The binder covers a partly helical, partly looped surface on an anti-sigma factor antagonist from an Omnitrophica bacterium. Methionine, valine and isoleucine side chains form a nonpolar patch there, bordered by polar and positively charged groups.

Target sequence: MSLDIKIIKKRDYVYSAELAGAIDGESYQQLEEELKEIIDEKTKAVILDMGRVDYISSIGIRVVVWAKKQLQKRNATFAMINLQPQIKKVFEMMKILPMVDIFSNMPEADKYIDQIIKDEIAKKNP

Starting minibinder, 68 residues: MIDFSEDLDEEELFELADYLQRYITRRARQGNGPATDEELDEAAREAYAMFLEMLAERKRRERERRRQ

Co-folded model of the target and the binder:
């Protein structure tokens, strides 16, 4: 199984990664390396589009958790969208859903991220 | 409403993920893959119950070895 990754810069410091295929023992490093390229001290949000991901192994899930932790350390947002039902069920049973922000689609993720960014601007400009 | 146990540690949760994926794949190859959300829930509950039984037996064996 292979994994295709397309990185989209949505706006300054906000990226999405469109994934297709499987996140497994043969592809997890590819995902990790691509995410490392977009996660730095200025990054405000990364959105992982899982709409064409039909399989994720435990090592793949570790990369997802790693990415969340990296962004959390930087006070940045990690979100996932378009999870296929079988993938969402796995995350639910692992109790990983509370650890990450999951949305039905890109517009809902965008609203959440916009609110986070607005709140941070307000704190700096009381 | 599914009530999964909160007693799994991080490594056990990751092992569960692989177990679930293998179980769902095996059912699909037999022509019994989930066609609805309800069938997916049933398959997930079956796999989870089987996983917990396997895990409990593993922990029992480990406890017995530590006593010896």
């Amino acid at each position: 199984m292979s994994l295709d990754i397309k990185i989209i810069k949505k706006r300054d410091y906000v990226y999405s990664a469109e994934l297709a295929g499987a996140i497994d023992g043969e592809s997890y490093q590819q995902l990790e390396e691509e995410l490392k390229e977009i996660i730095d001290e200025k990054t405000k949000a990364v959105i992982l589009d899982m709409g064409r991901v039909d399989y994720i192994s435990s090592i793949g899930i570790r990369v997802v958790v790693w990415a969340k932790k990296q962004l959390q350390k930087r006070n940045a947002t990690f979100a996932m969208i378009n999870l296929q039902p079988q993938i969402k069920k796995v995350f639910e049973m692992m109790k990983i859903l509370p650890m990450v922000d999951i949305f039905s689609n890109m517009p809902e993720a965008d609203k959440y991220i916009d609110q986070i960014i607005k709140d941070e601007i307000a704190k700096k400009n009381p | 409403m599914i009530d999964f146990s909160e007693d799994l540690d991080e490594e056990e949760l990751f092992e569960l993920a692989d177990y679930l994926q293998r179980y769902i794949t095996r059912r699909a190859r037999q022509g019994n893959g989930p066609a609805t959300d309800e069938e997916l829930d049933e398959a997930a509950r079956e796999a989870y119950a089987m996983f917990l039984e396997m895990l409990a037996e593993r922990k029992r064996r480990e406890r017995e070895r530590r006593r010896q």

Every structure and every effect on binding described here is a computed prediction, not a measurement.

At the start, the binder's first helix lays L13, F14 and A17 against target M94, L20 against V90 and M93, and Q21 against Y55 and V90. On the same helix, E11 pairs with target R62 and D18 hydrogen-bonds to target S58. The second helix brings L40, D41, A44 and Y48 to the target stretch from P85 to M93. Mutations are always in the binder, and each design is compared with the parent sequence, the best one up to that point.

## Design 1: F14I and A44I

The F14I/A44I variant shows poorer predicted binding. In the parent, F14 lies against target S58, I61, R62 and M94, and A44 against K89 and M93. The variant cannot be placed reliably on the target. Losing the broad ring or crowding the alanine site with a branched side chain could each be responsible.

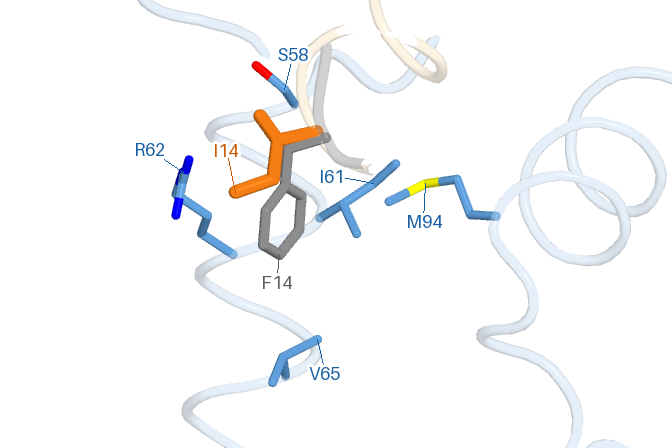
F14I, overlaid on the parent's pose near target I61, R62 and M94, with the old side chain gray, the new one orange and target residues blue. The close-ups each come from a single predicted structure, whose polar contacts are dashed; a bond that most other predictions lack is treated as absent in the text.

## Design 2: L13D and Q21Y

The L13D/Q21Y variant is predicted to lose affinity. Aspartate puts a charge where leucine meets nonpolar target M94, and tyrosine puts a rigid ring where glutamine meets target Y55 and V90. Either might disturb the first helix's fit, but no dependable bound arrangement emerges to show how.

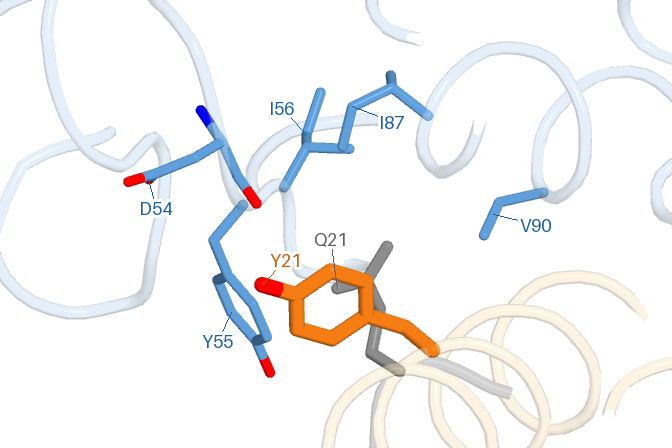
Q21Y, overlaid on the parent's pose near target Y55, I56, I87 and V90.

## Design 3: D41Q

Versus the parent sequence, the D41Q variant is expected to be the weaker binder. D41, on the second helix, forms a salt bridge with target K89. With neutral glutamine in its place, the binder's position becomes uncertain. Since nothing else is mutated, the charge pair probably helps to locate this helix.

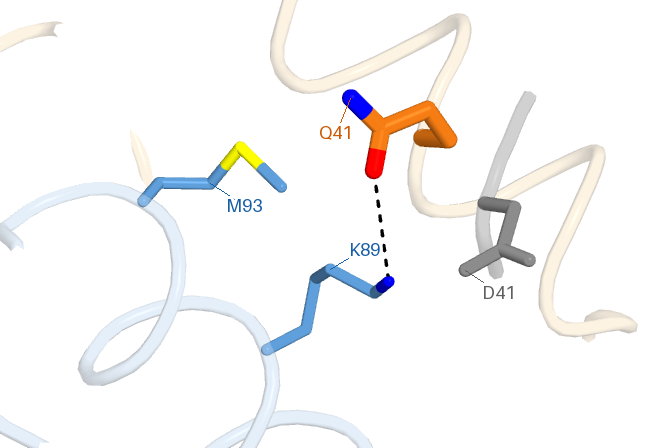
D41Q beside target K89 and M93.

## Design 4: F14W and L20N

The F14W/L20N variant shows poorer computed binding. Tryptophan enlarges the ring facing target I61, R62 and M94, while polar asparagine replaces the leucine covering V90 and M93. The complex is too uncertain to distinguish crowding at one site from lost nonpolar contact at the other.

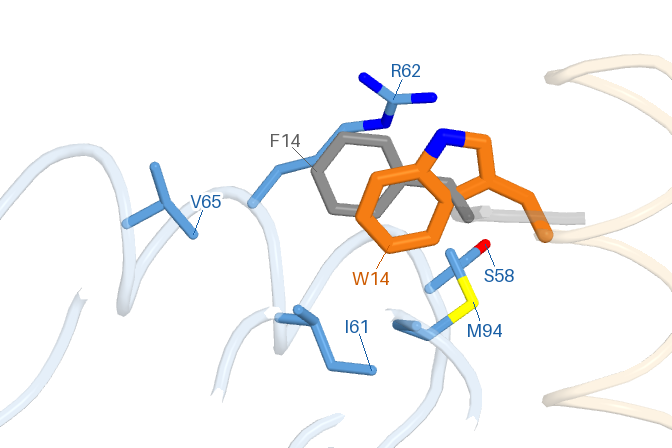
F14W among target S58, I61, R62, V65 and M94.

## Design 5: L16F

The L16F variant gains predicted affinity and becomes the parent sequence. Leucine at this first-helix position only grazes target M93, whereas phenylalanine rests against it. The ring's longer reach probably explains the gain, as aromatic faces associate well with the polarizable, sulfur-containing side chain of methionine.

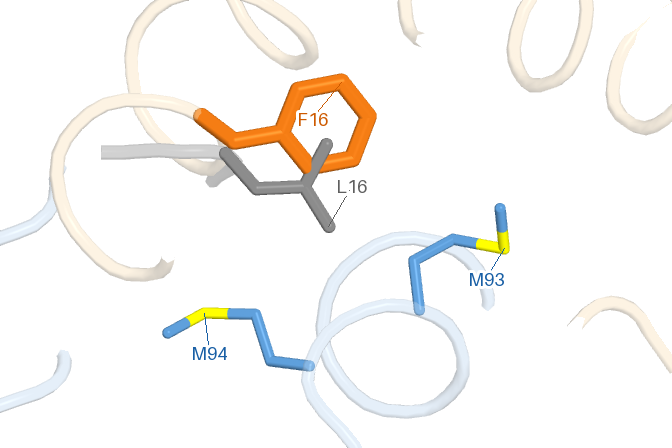
L16F beside target M93 and M94.

## Design 6: S5D and F14Y

Against its parent, the S5D/F14Y variant is modelled as the stronger binder, and both mutations are carried forward. Tyrosine keeps the ring's contacts with target S58, I61, R62 and M94. Loop residue S5 only brushes target K95 in the parent, and D5 has no lasting partner. The contacts leave the gain unexplained, although a hydroxyl and a negative charge may both suit the patch's basic border.

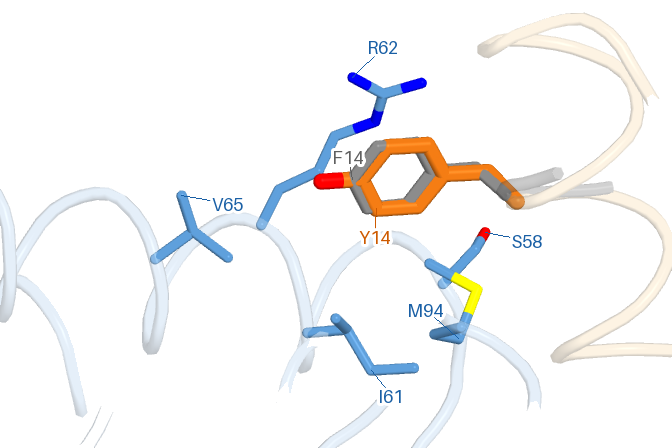
F14Y among target S58, I61, R62, V65 and M94.

## Design 7: L13F

The L13F variant shows poorer predicted binding. Phenylalanine keeps leucine's contact with target M94 and also reaches K95. Elsewhere, binder E10 pairs with target R62 and binder L40 meets target K89. These additions do not account for the loss; perhaps the ring fits this first-helix site less comfortably than leucine.

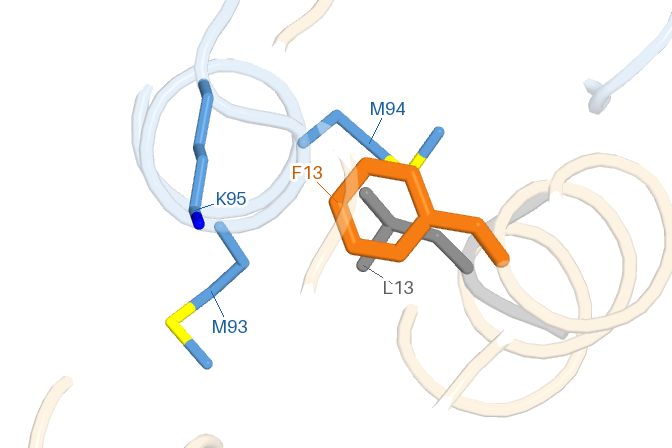
L13F beside target M93, M94 and K95.

## Design 8: L13Q and F16V

The L13Q/F16V variant loses a great deal of predicted affinity. Q13 scarcely reaches target M94, and the shorter V16 gives up the contact with target M93. New contacts from binder F4 to M93 and binder L40 to K89 do not compensate. Uncovering both methionines is the likely cause, though each mutation's share is unknown.

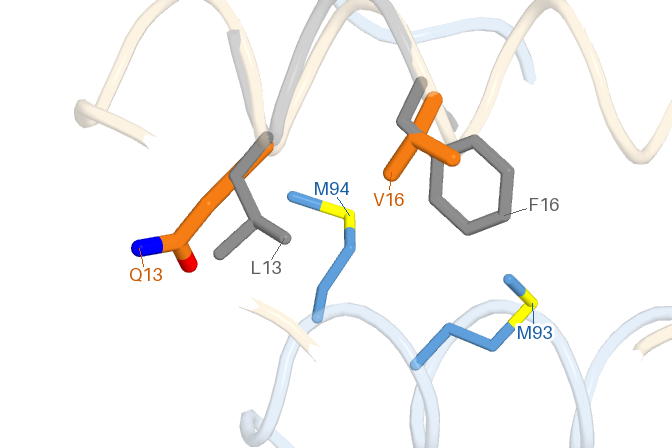
L13Q and F16V with target M93 and M94.

## Design 9: E11Q and D18G

Versus the parent sequence, the E11Q/D18G variant is expected to be much the weaker binder. Q11 loses the salt bridge to target R62. G18, which only skims target Y55, loses aspartate's hydrogen bonds to the side chain and backbone of S58. Binder L20 also leaves target V90 and M93, and L40 leaves Q86, while the binder's loop picks up M93 and K95. This suggests that the first helix shifts without its polar anchors, perhaps aided by glycine's flexibility.

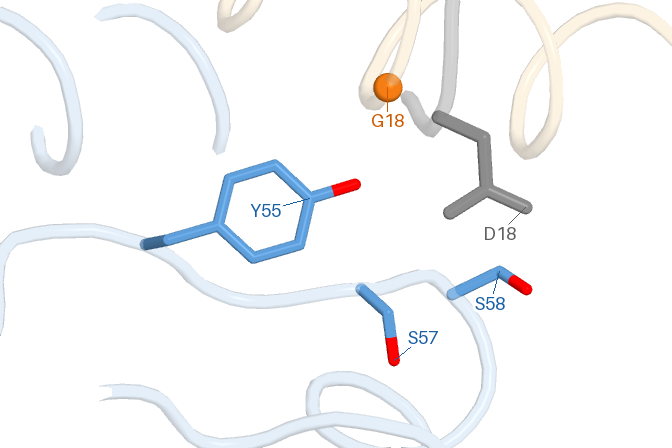
D18G beside target Y55, S57 and S58.

## Design 10: F16L

The F16L variant shows poorer computed binding. Restoring leucine reduces the contact with target M93 to a glancing one again. The reversal supports the reading of design 5: the ring appears to matter with D5 and Y14 present too.

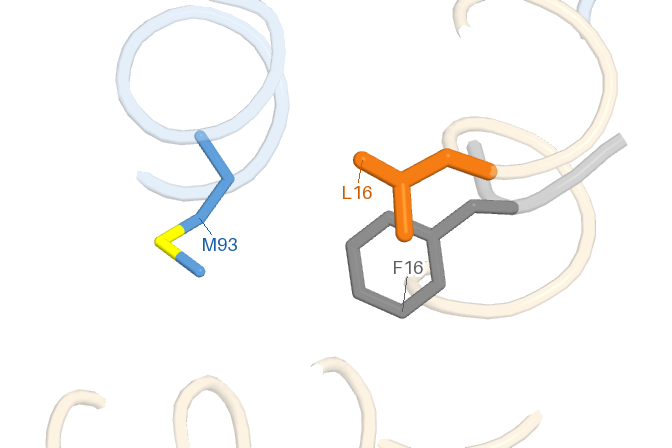
F16L beside target M93.

## Design 11: Q21R and Y48R

The Q21R/Y48R variant is predicted to lose affinity. R21 stays against target Y55 and hydrogen-bonds to it, but abandons V90. On the second helix, R48 lies against target M93, which Y48 hardly touches in the parent, and binder D5 and L40 gain contacts with target lysines. Placing positive charges beside a nonpolar patch with a basic border may cost more than these contacts return.

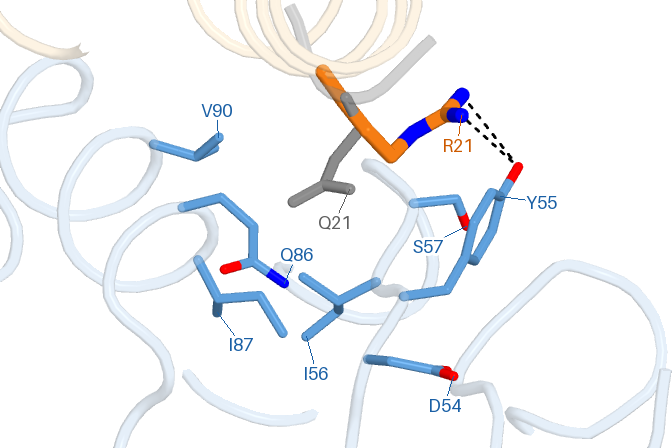
Q21R near target Y55, I56, Q86 and V90.

## Design 12: D7K and A17F

Compared with its parent, the D7K/A17F variant is modelled as a far weaker binder. It finds no well-defined position on the target. Loop residue D7 has no regular target partner in the parent, whereas A17 sits directly against target M94. A clash from the much larger phenylalanine is therefore plausible, but the charge reversal cannot be excluded.

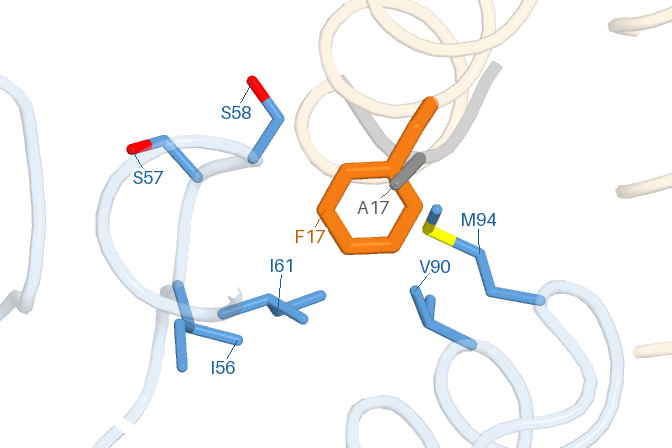
A17F near target I56, S58, I61, V90 and M94.

## Design 13: Q21M and D37E

The Q21M/D37E variant shows better predicted binding and becomes the parent sequence. Methionine retains glutamine's contacts with target Y55 and V90 and adds I56 and I87, as suits a flexible nonpolar chain among hydrophobic neighbours. Binder F4 and L40 also gain contact with target M93 and K89, respectively. Neither residue at position 37 engages the target steadily, so Q21M is the likelier contributor, though it is not tested alone.

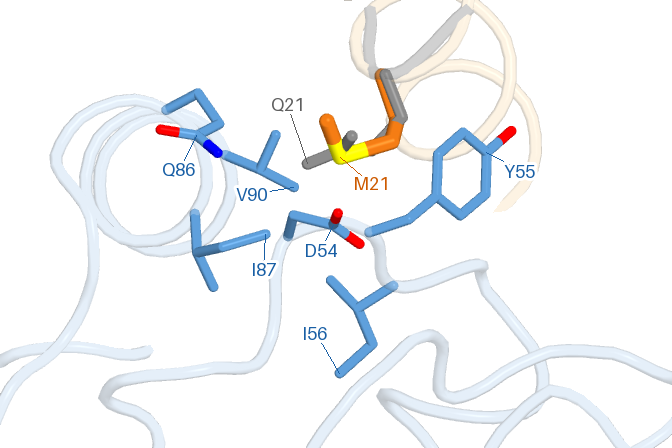
Q21M among target Y55, I56, I87 and V90.

## Design 14: M21Q and L40N

The M21Q/L40N variant loses computed affinity. Glutamine keeps target Y55 and hydrogen-bonds to the backbone of I56, but releases I87 and V90. N40 only brushes target P85, Q86 and K89, where leucine sits closely. Binder Y48 also replaces F4 at target M93. Both mutations trade nonpolar packing for an amide, and either may be costly.

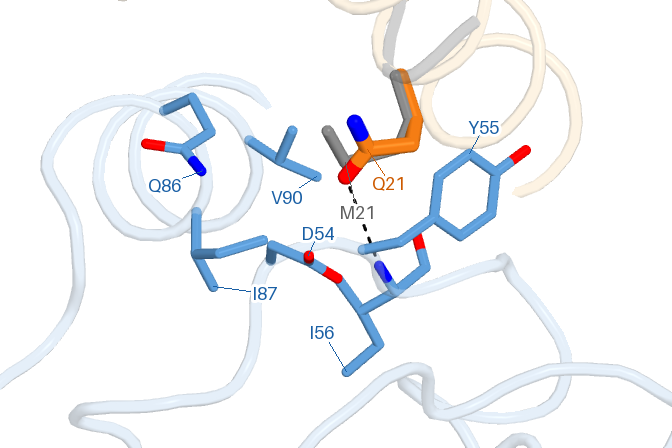
M21Q among target Y55, I56, I87 and V90.

## Design 15: M1A and E11T

Versus the parent sequence, the M1A/E11T variant is predicted to be about as good a binder, and the parent is retained. A1 loses a marginal contact with target K95, and T11 loses the salt bridge to target R62. That bridge thus seems dispensable, which points to D18G as the more damaging mutation in design 9.

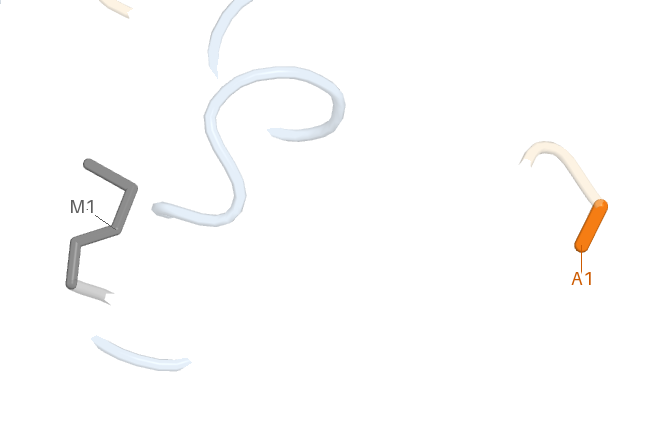
M1A, with the parent overlaid on the variant's pose and no target residue near enough to draw.

## Design 16: L20I and L40I

The L20I/L40I variant shows essentially unchanged predicted binding and is not carried forward. I20 still covers target V90 and M93, and I40 still meets P85, Q86 and K89, while binder Y48 takes over from F4 at M93. Nonpolar bulk appears to matter more at these two sites than the exact branching.

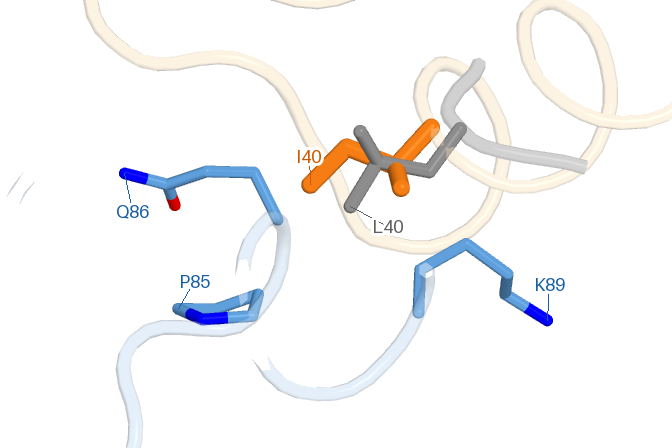
L40I beside target P85, Q86 and K89.

## Design 17: M21H

The M21H variant suffers a large loss of predicted affinity. Histidine touches target Y55, Q86 and V90 and hydrogen-bonds to Q86 and the backbone of I56, but lacks methionine's packing against I56 and I87. Polar groups must shed water to form such bonds, so the new bonds probably repay little of the lost hydrophobic fit.

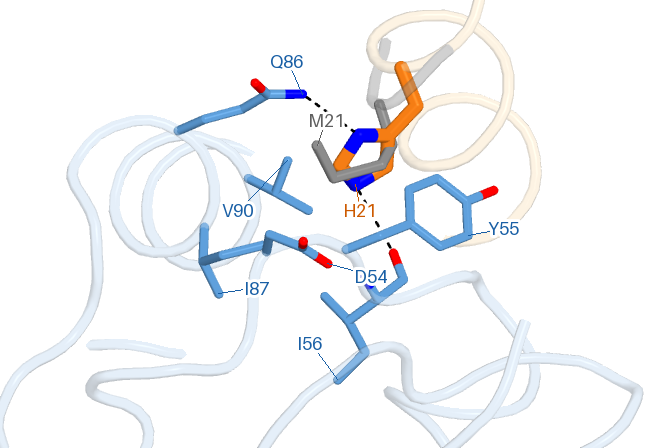
M21H among target Y55, I56, Q86, I87 and V90.

## Design 18: D3E

Against the parent sequence, the D3E variant is expected to bind about equally well, and the parent stays. D3, in the binder's opening loop, only skims target K95, and E3 has no steady partner. Little seems to depend on the length of this peripheral acidic side chain.

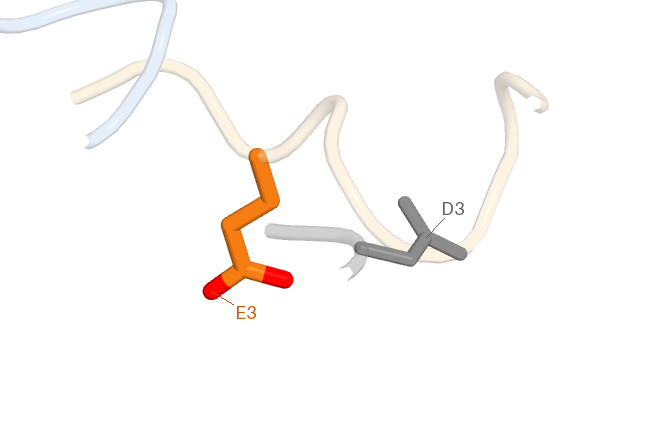
D3E, with the parent overlaid on the variant's pose and no target residue near enough to draw.

## What the target asks of a binder

The best sequence overall is design 13, which carries S5D, F14Y, L16F, Q21M and D37E. It is predicted to bind far better than the starting minibinder, with a confidently modelled interface.

Final sequence: MIDFDEDLDEEELYEFADYLMRYITRRARQGNGPATEEELDEAAREAYAMFLEMLAERKRRERERRRQ

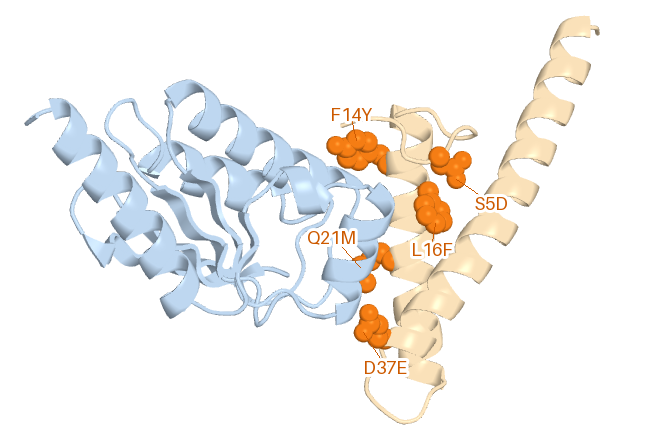
The final complex, with the target pale blue, the binder pale orange and the side chains that differ from the start as orange spheres.

The predictions favor a nonpolar helical face over target V90, M93 and M94. The clearest preferences are for phenylalanine over leucine at binder position 16, leucine over phenylalanine at 13, and methionine over histidine at 21, where it reaches target Y55, I56, I87 and V90. Paired mutations suggest, less firmly, tyrosine or phenylalanine at 14, leucine or isoleucine at 20 and 40, and small residues at 17 and 44. Binder F4, against target M93 and K95, and I24, against Q86, complete the covered surface.

At the border, the predictions favor keeping binder D41 opposite target K89 and, probably, D18 at target S58. The salt bridge from binder E11 and the residues at positions 1 and 3 appear to matter little. The predictions weigh against polar replacements at 13, 20, 21 and 40 and against added bulk at the alanine sites, although most of that evidence comes from paired mutations. On this surface, extra hydrogen bonds appear to be a poor exchange for well-fitted nonpolar contact.